Reshaping a nanobody against a Nitrospirota nucleotidyltransferase domain

A phenylalanine near the start of a helix marks this site on the target, a polymerase beta nucleotidyltransferase domain-containing protein from unclassified Nitrospirota. Acidic residues lie to either side of it, and a second helical stretch adds more nonpolar surface. Every structure and binding outcome described here was predicted by computation, and none was measured.

The target sequence was: MLRTTRRERIKSLAEDFNLDLIILFRMESKGLSCKKNDIDIAVRCNKKECDTHWDRGLVKAMADIFNNSRIALYQINEADPFLLFEIAYDGVPIYEKTQETYAAFQAWALDKFKKAEATLKQAQAMARL

The starting nanobody was: QVQLQESGGGLVQAGGSLRLSCAASGIIRSNYNMAWYRQTPGKQRERIAIISFVGRAYYVDSVKGRFTISRDDAKNTMYLQMNSLIPEDTAVYYCNLFLIRGDILREFWGRGTQVTVSS

This is the structural model for those sequences.
């Protein structure tokens, strides 16, 4: 191959790291752990053994593709529902394993957010003096 | 290990303002969401505001537009700015850290601070 597009590099990266979804998103500027000048990338692993500790090689690969060393990675498999909602609300998919992958993620993230509200309401109802 | 310390409560006239603070200390390695609750005697504690760890704020209708939640990551402190106070805002206000993972809620509570709004 004489030339490799960014899209092709992202696809190869996803295959190498067993990712089925890569989403570019933006944290609000006043957020705690989010900084305005970082690239925020959410990833979903398609293997049972997805581990937040494999991220060093993935971060380096992303930094090379984006020509930017200030990458923040977020693994979404077990992420907090408020994070999932933010990713689903404001994210742009840059890789999907299939055409339906992002849409299915959005539906799932909304469901998790609704369940979180129910969980908080249940805890609120049970908090008595 | 996590300890929450509220401050800024007190007596204020209707129409006035107060700013509550909640300082968190201990092991703060997880990205916790933060919330304010309030409770009047004989009633269930109600959540009135959330600020997620990504900085998005959520409010119940009764305080929307009057209260503003914020957080300062450098100090591990959350704030509740309370404006246009009315007697119905009189309650004990509680600071809360929470995280939901796998549908399991983990949370920590402060001891509460009294806010009293007089007519």
């Amino acid at each position: 191959m004489l030339r490799t597009t960014r899209r092709e590099r992202i696809k190869s990266l996803a295959e190498d790291f067993n990712l089925d979804l890569i989403i570019l998103f933006r944290m609000e500027s006043k957020g705690l752990s989010c900084k305005k000048n970082d690239i925020d990338i959410a990833v979903r692993c398609n293997k049972k053994e997805c581990d937040t500790h494999w991220d060093r090689g993935l971060v380096k690969a992303m930094a090379d593709i984006f020509n930017n060393s200030r990458i923040a990675l977020y693994q979404i498999n077990e992420a907090d529902p408020f994070l999932l909602f933010e990713i689903a609300y404001d994210g742009v998919p840059i890789y999907e394993k299939t055409q339906e992958t992002y849409a299915a993620f959005q539906a799932w993230a909304l469901d998790k957010f609704k369940k979180a509200e129910a969980t908080l309401k249940q805890a609120q109802a049970m908090a008595r003096l | 290990q996590v300890q929450l310390q509220e401050s800024g409560g007190g007596l204020v006239q209707a129409g006035g303002s107060l700013r509550l603070s909640c300082a968190a200390s201990g092991i703060i390695r997880s990205n916790y969401n933060m919330a304010w609750y309030r409770q009047t005697p004989g009633k269930q504690r109600e959540r009135i505001a959330i600020i997620s760890f990504v900085g998005r704020a959520y409010y119940v209708d009764s305080v929307k537009g009057r209260f503003t939640i914020s957080r300062d990551d450098a100090k591990n402190t959350m704030y509740l700015q309370m404006n246009s106070l009315i007697p119905e805002d009189t309650a004990v206000y509680y600071c809360n850290l929470f995280l939901i993972r796998g549908d399991i809620l983990r949370e920590f509570w402060g001891r509460g601070t009294q806010v009293t709004v007089s007519s």

Numbering runs sequentially along each chain, without an antibody scheme. In the starting model, binder residues N33, I50, S52, Y58 and F98 surrounded that phenylalanine, the target's F82, while CDR3 also reached the target's helical stretch around L120. Each trial mutated the current lead, the best design up to that point, which at first was the starting nanobody.

Trial 1 made two CDR3 mutations, D103→S and L105→P, after which the target was predicted to be bound far more weakly than by the current lead. D103 had formed a salt bridge with the target's K112, and L105 had rested against its T119 and L120. The variant had no reliable pose and was dropped. Serine removes the charge and proline constrains the backbone, so either could have been responsible.

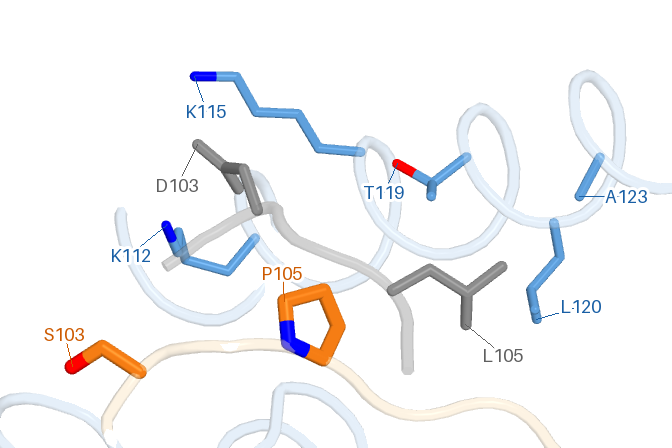
D103→S and L105→P overlaid on the earlier pose, with old side chains gray, new ones orange and target residues, including K112, T119 and L120, blue. Here and below, any dashes link polar atoms that lie close in one sampled model; a bond that most other predictions lack is treated as absent in the text.

Trial 2 combined S52→T in CDR2 with I100→S in CDR3, and the model suggested far lower affinity. S52 had touched the target's F82. I100 had lain against the target's P81, A116 and L120, with a backbone hydrogen bond to D80. No convincing complex emerged. A small polar serine would cover that nonpolar patch poorly, though the threonine may also have contributed.

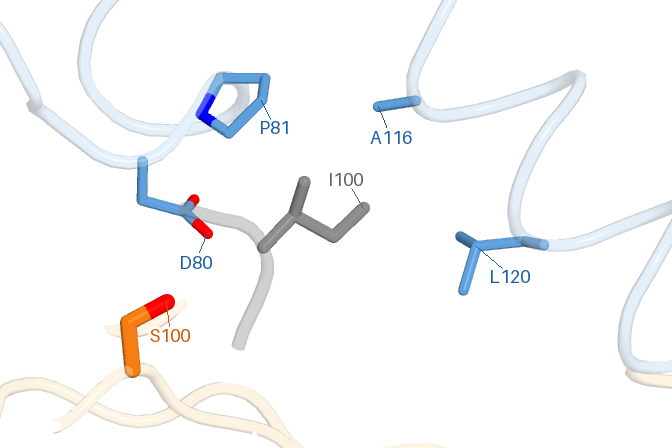
I100→S overlaid on the earlier pose, near the target's D80, P81, A116 and L120.

When trial 3 introduced L105→P by itself, predicted binding declined steeply. The variant could not be placed with confidence, so the proline was enough to produce a loss like that of trial 1, leaving the effect of D103→S unknown. Proline has less reach than leucine and lacks a backbone NH, which may have disturbed how CDR3 met the target's T119 and L120.

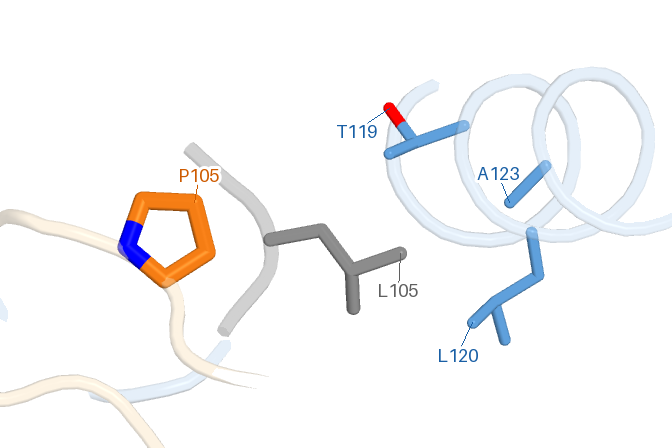
L105→P overlaid on the earlier pose, beside the target's T119, L120 and A123.

The variant in trial 4, carrying G55→I and Y58→V in CDR2, was expected to bind far less tightly than the current lead. G55 had only grazed the target's E28 and G31, whereas Y58 had leaned on its F82 and F113. The pose became uncertain. Valine cannot supply an aromatic face to those rings, and isoleucine may have strained the loop where glycine was flexible.

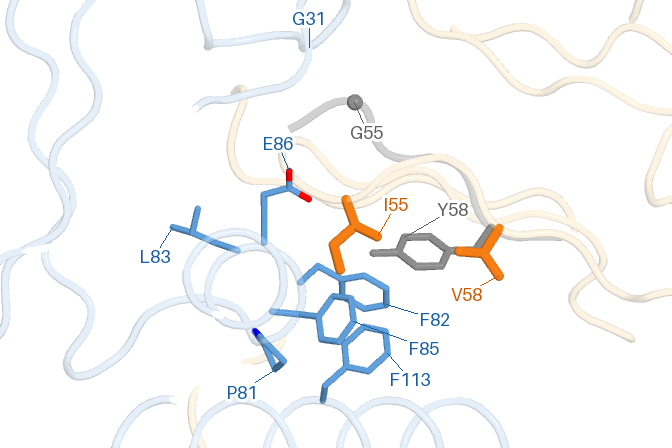
G55→I and Y58→V overlaid on the earlier pose, with the target's G31, F82 and F113.

Following F98→E and D103→S in trial 5, both in CDR3, the target was predicted to be bound far more weakly. F98 had bridged the target's F82 and L120, and D103 had paired with its K112. The variant found no dependable pose. Burying a carboxylate between two hydrophobic side chains is usually costly, but the serine change clouded the attribution.

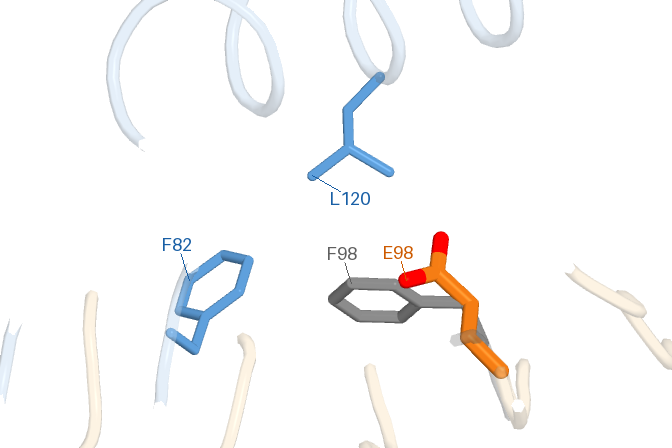
F98→E overlaid on the earlier pose, between the target's F82 and L120.

For trial 6, the model suggested that V54→W in CDR2 left affinity far lower than before. Valine had fitted against the target's M27 and E86, while the tryptophan variant had no trustworthy placement. The large indole was probably hard to accommodate there, and the starting nanobody remained the current lead.

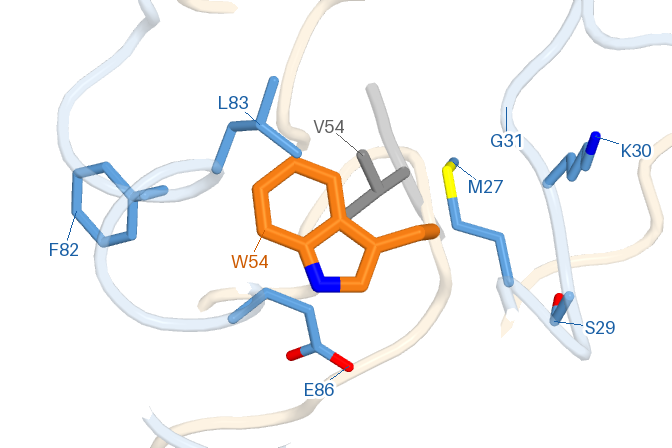
V54→W among the target's M27, F82, L83 and E86.

When trial 7 introduced N33→H in CDR1 and I100→F in CDR3, predicted binding improved. Histidine kept asparagine's hydrogen bond to the target's D80 and its contact with F82. F100 still met the target's P81 and A116 and now reached T119, although this model lacked the earlier L120 contact and backbone bond to D80. Elsewhere, the binder's Y58 gained a hydrogen bond to the target's E86. Broader rings may have covered the site better, but neither could be credited separately. Both were carried forward in the current lead.

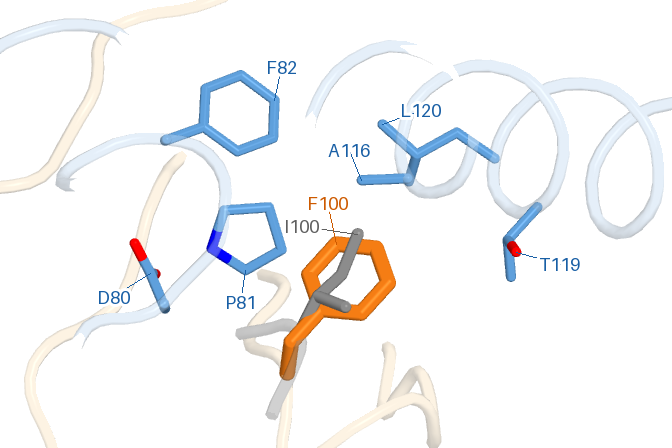
I100→F with the target's D80, P81, F82, A116, T119 and L120.

With F98→Y and L105→K in CDR3, the trial 8 variant was expected to bind far less tightly. Both original side chains had touched the target's L120, with F98 also meeting F82 and L105 meeting T119. No clear pose was obtained. Adding a hydroxyl and a positive charge to this largely nonpolar contact plausibly cost more in lost hydration than it returned.

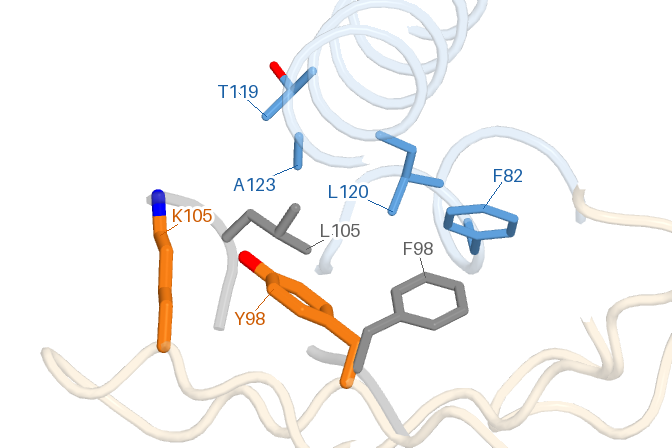
F98→Y and L105→K overlaid on the earlier pose, near the target's F82, T119 and L120.

Following S52→A and Y58→F in trial 9, the target was predicted to be bound better than by the current lead. Each mutation removed a hydroxyl from CDR2. S52 had by then only brushed the target's E86, whereas alanine settled against F82. F58 retained the target's F82, F85 and F113 as neighbors while giving up tyrosine's hydrogen bond to E86. The binder's V54 also gained a backbone bond to the target's E28. A less polar face may have suited this aromatic cluster, and the pair joined the current lead.

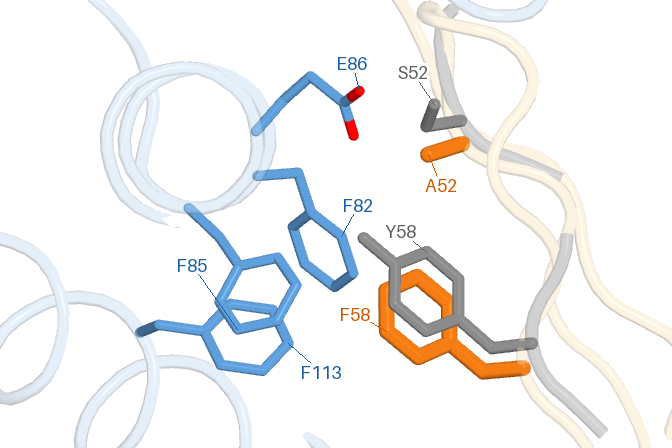
S52→A and Y58→F beside the target's F82, F85, E86 and F113.

In trial 10, the model suggested that F98→I and F100→M left affinity far lower. Both CDR3 rings had touched the target's F82, with F98 extending to L120 and F100 to P81, A116 and T119. The variant could not be positioned reliably. Since both replacements were hydrophobic, shape or aromaticity seemed to matter at one or both positions.

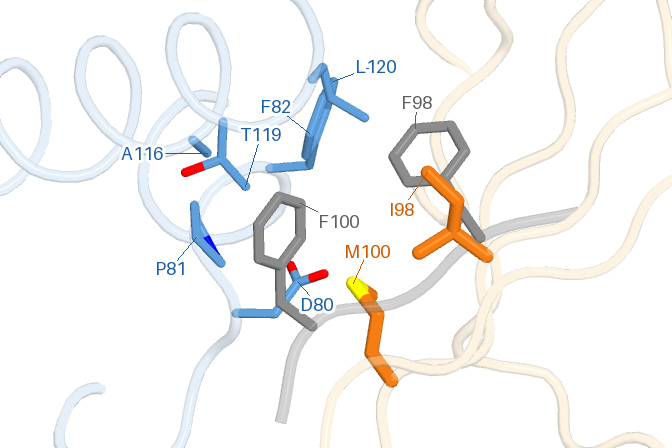
F98→I and F100→M overlaid on the earlier pose, with the target's P81, F82, A116 and L120.

When trial 11 introduced F58→Y and L105→P, predicted binding fell sharply. The pose shifted, and of the target's three phenylalanines that F58 had touched, tyrosine kept only F85. Proline still met the target's T119 and L120, but the binder's framework R47 lost its hold on the target's L120 and Q124. Earlier leads had tolerated Y58, and proline alone had been damaging, making proline the likelier cause.

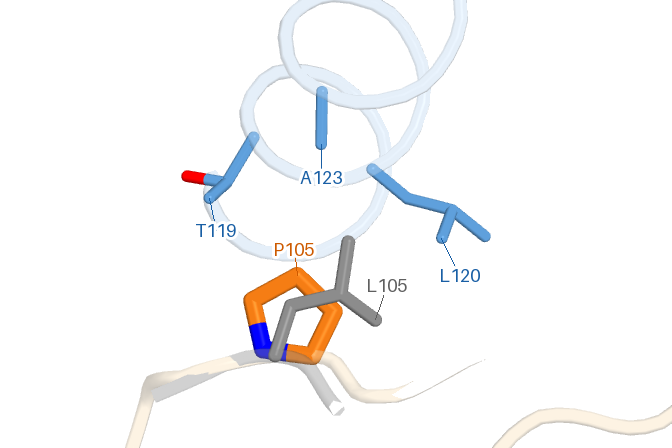
L105→P next to the target's T119, L120 and A123.

The trial 12 variant, with F58→W and L105→V, was expected to bind less tightly than the current lead. Tryptophan kept the target's F82 and F85 but lost F113, while valine preserved the contacts with T119 and L120. The binder's I50 came away from the target's F82, and its R47 from L120 and Q124. A larger ring or a shorter aliphatic chain may have unsettled the neighboring packing.

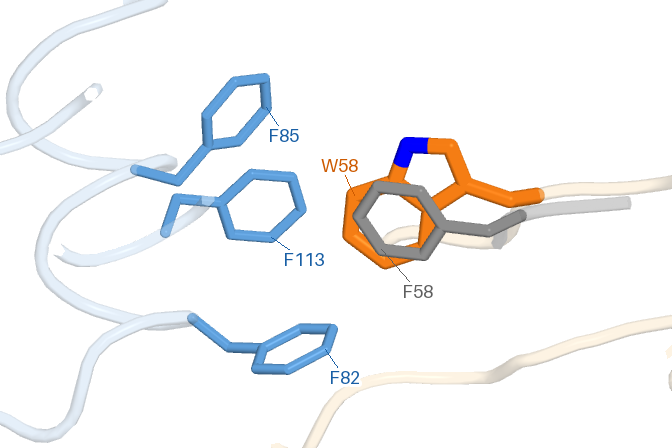
F58→W against the target's F82, F85 and F113.

Following V54→Y in trial 13, the target was predicted to be bound about as well as by the current lead. Tyrosine kept valine's contacts with the target's M27 and E86, added packing and a hydrogen bond to the backbone at F82, and lost the backbone bond to E28. Meanwhile, the binder's A52 left the target's F82, and its R56 and F58 left F85. Gains and losses apparently balanced, and valine stayed.

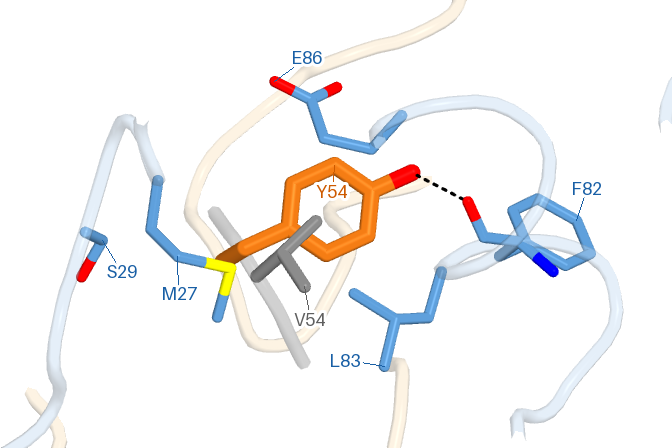
V54→Y near the target's M27, F82 and E86.

For trial 14, the model suggested that V54→A left affinity higher than before. Alanine traded the target's M27 and E28 for F25 and R26, stayed against E86, and formed a backbone hydrogen bond to that glutamate. The binder's A52 lost its contact with the target's F82. The smaller side chain probably let the CDR2 backbone approach E86 more closely. This variant became the current lead.

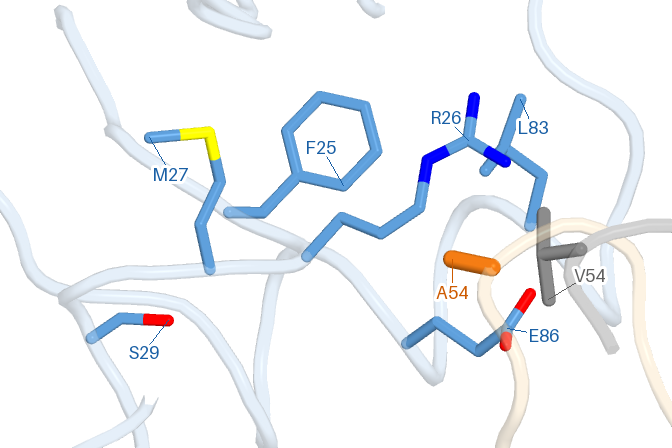
V54→A with the target's F25, R26, M27 and E86.

When trial 15 introduced F98→D and E107→D in CDR3, predicted binding dropped heavily, and the model offered no credible pose. E107 had scarcely reached the target's A123, and its replacement kept the charge. The stronger suspect was therefore position 98, where a short acid replaced the ring spanning the target's F82 and L120.

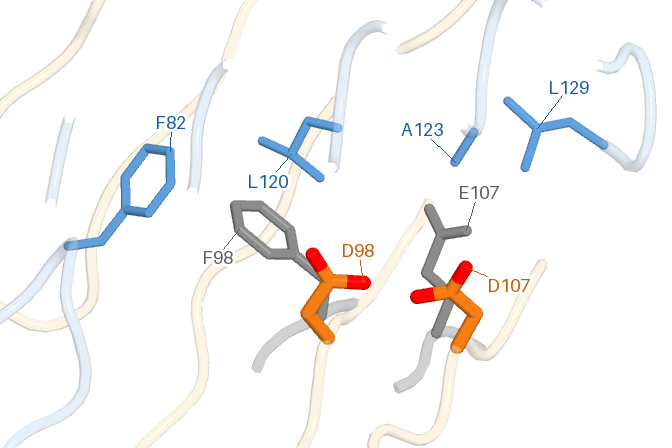
F98→D and E107→D overlaid on the earlier pose, with the target's F82, L120 and A123.

Taken alone, F98→M in trial 16 gave a variant expected to bind far less tightly. Methionine lost the target's F82 and made only glancing contact with L120. The binder's F58 also left the target's F82, and its R47 exchanged the target's L120 and Q124 for a salt bridge with E117. This single change suggested that a flexible hydrophobic chain could not replace the ring, which may also have steadied the surrounding contacts.

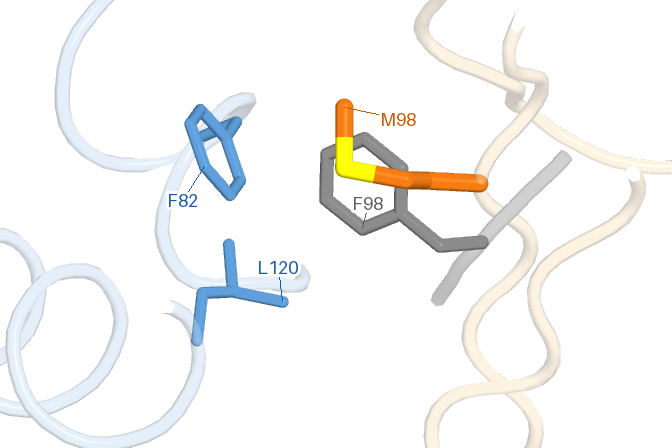
F98→M beside the target's F82 and L120.

Following A54→S and F100→M in trial 17, the target was predicted to be bound far more weakly, in a shifted pose. Serine hydrogen-bonded to the target's E86 and, through its backbone, to S29, but left F25 and R26. In the current lead, F100 had touched the target's P81, F82, A116, T119 and L120 and made a backbone bond to D80. Methionine kept only A116, T119 and L120. Losing the link between the two helical patches could explain the decline, although serine's share was unresolved.

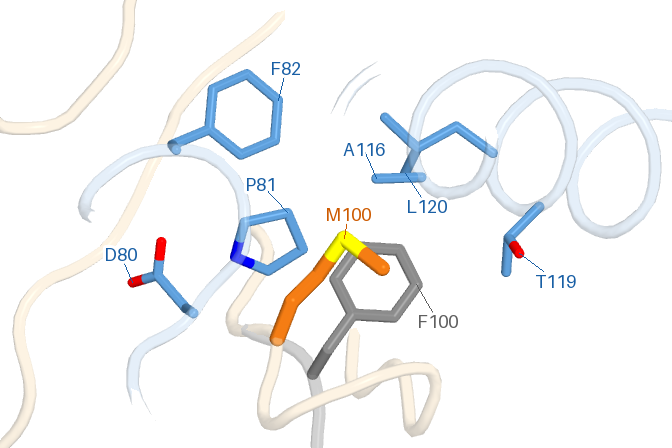
F100→M with the target's D80, P81, F82, A116, T119 and L120.

In trial 18, the model suggested that A54→W left affinity lower than before. Tryptophan lay against the target's M27, F82, L83 and E86, but alanine's contacts with F25 and R26 and its backbone bond to E86 disappeared. The pose shifted, taking the binder's R56 and F58 off the target's F85. As in trial 6, the indole seemed too bulky, and alanine was retained.

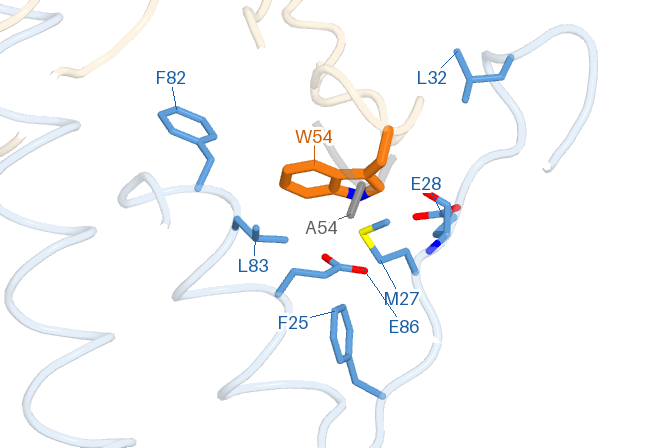
A54→W among the target's F25, M27, F82, L83 and E86.

The best design overall came from trial 14 and carried N33→H, S52→A, V54→A, Y58→F and I100→F. It had a confidently modelled interface and was predicted to bind far better than the starting nanobody.

Its sequence was: QVQLQESGGGLVQAGGSLRLSCAASGIIRSNYHMAWYRQTPGKQRERIAIIAFAGRAFYVDSVKGRFTISRDDAKNTMYLQMNSLIPEDTAVYYCNLFLFRGDILREFWGRGTQVTVSS

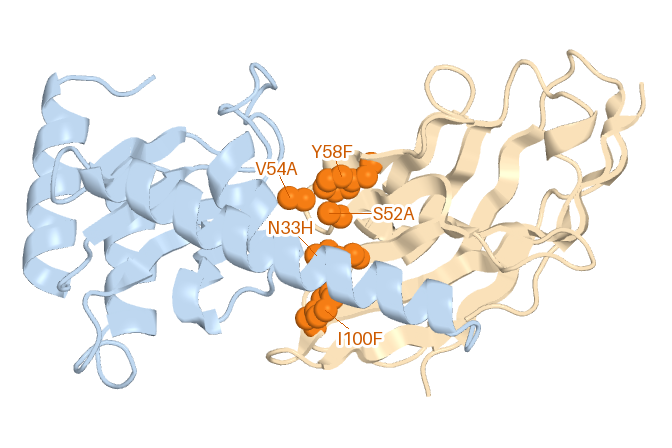
The final complex, with the target pale blue, the binder pale orange and side chains that differ from the start shown as orange spheres.

The predictions favored an aromatic enclosure around the target's F82. The binder's F98 bridged F82 and L120, its F100 stretched from P81 and F82 to A116, T119 and L120, and its F58 met F82, F85 and F113. Leucine at binder position 105 covered the target's T119 and L120, while H33 combined packing on F82 with a hydrogen bond to D80. Support for H33, F100, A52 and F58 came from paired mutations, so their individual contributions remained uncertain.

In CDR2, the predictions favored alanine at 52 and, most clearly, at 54. In the final model, the backbone of binder residues 53 to 56 hydrogen-bonded to the target's E86. Salt bridges from the binder's R56 and D73 to the target's D90 and R26 completed that side, though neither was tested by mutation.

The clearest choices to avoid were methionine at binder position 98, proline at 105 and tryptophan at 54, each predicted to weaken binding on its own. Paired mutations also argued against other replacements for F98, polar or flexible side chains at 100, valine or tryptophan at 58, and lysine or valine at 105. Overall, the models favored rigid rings on the target's hydrophobic center and a compact CDR2 beside its E86.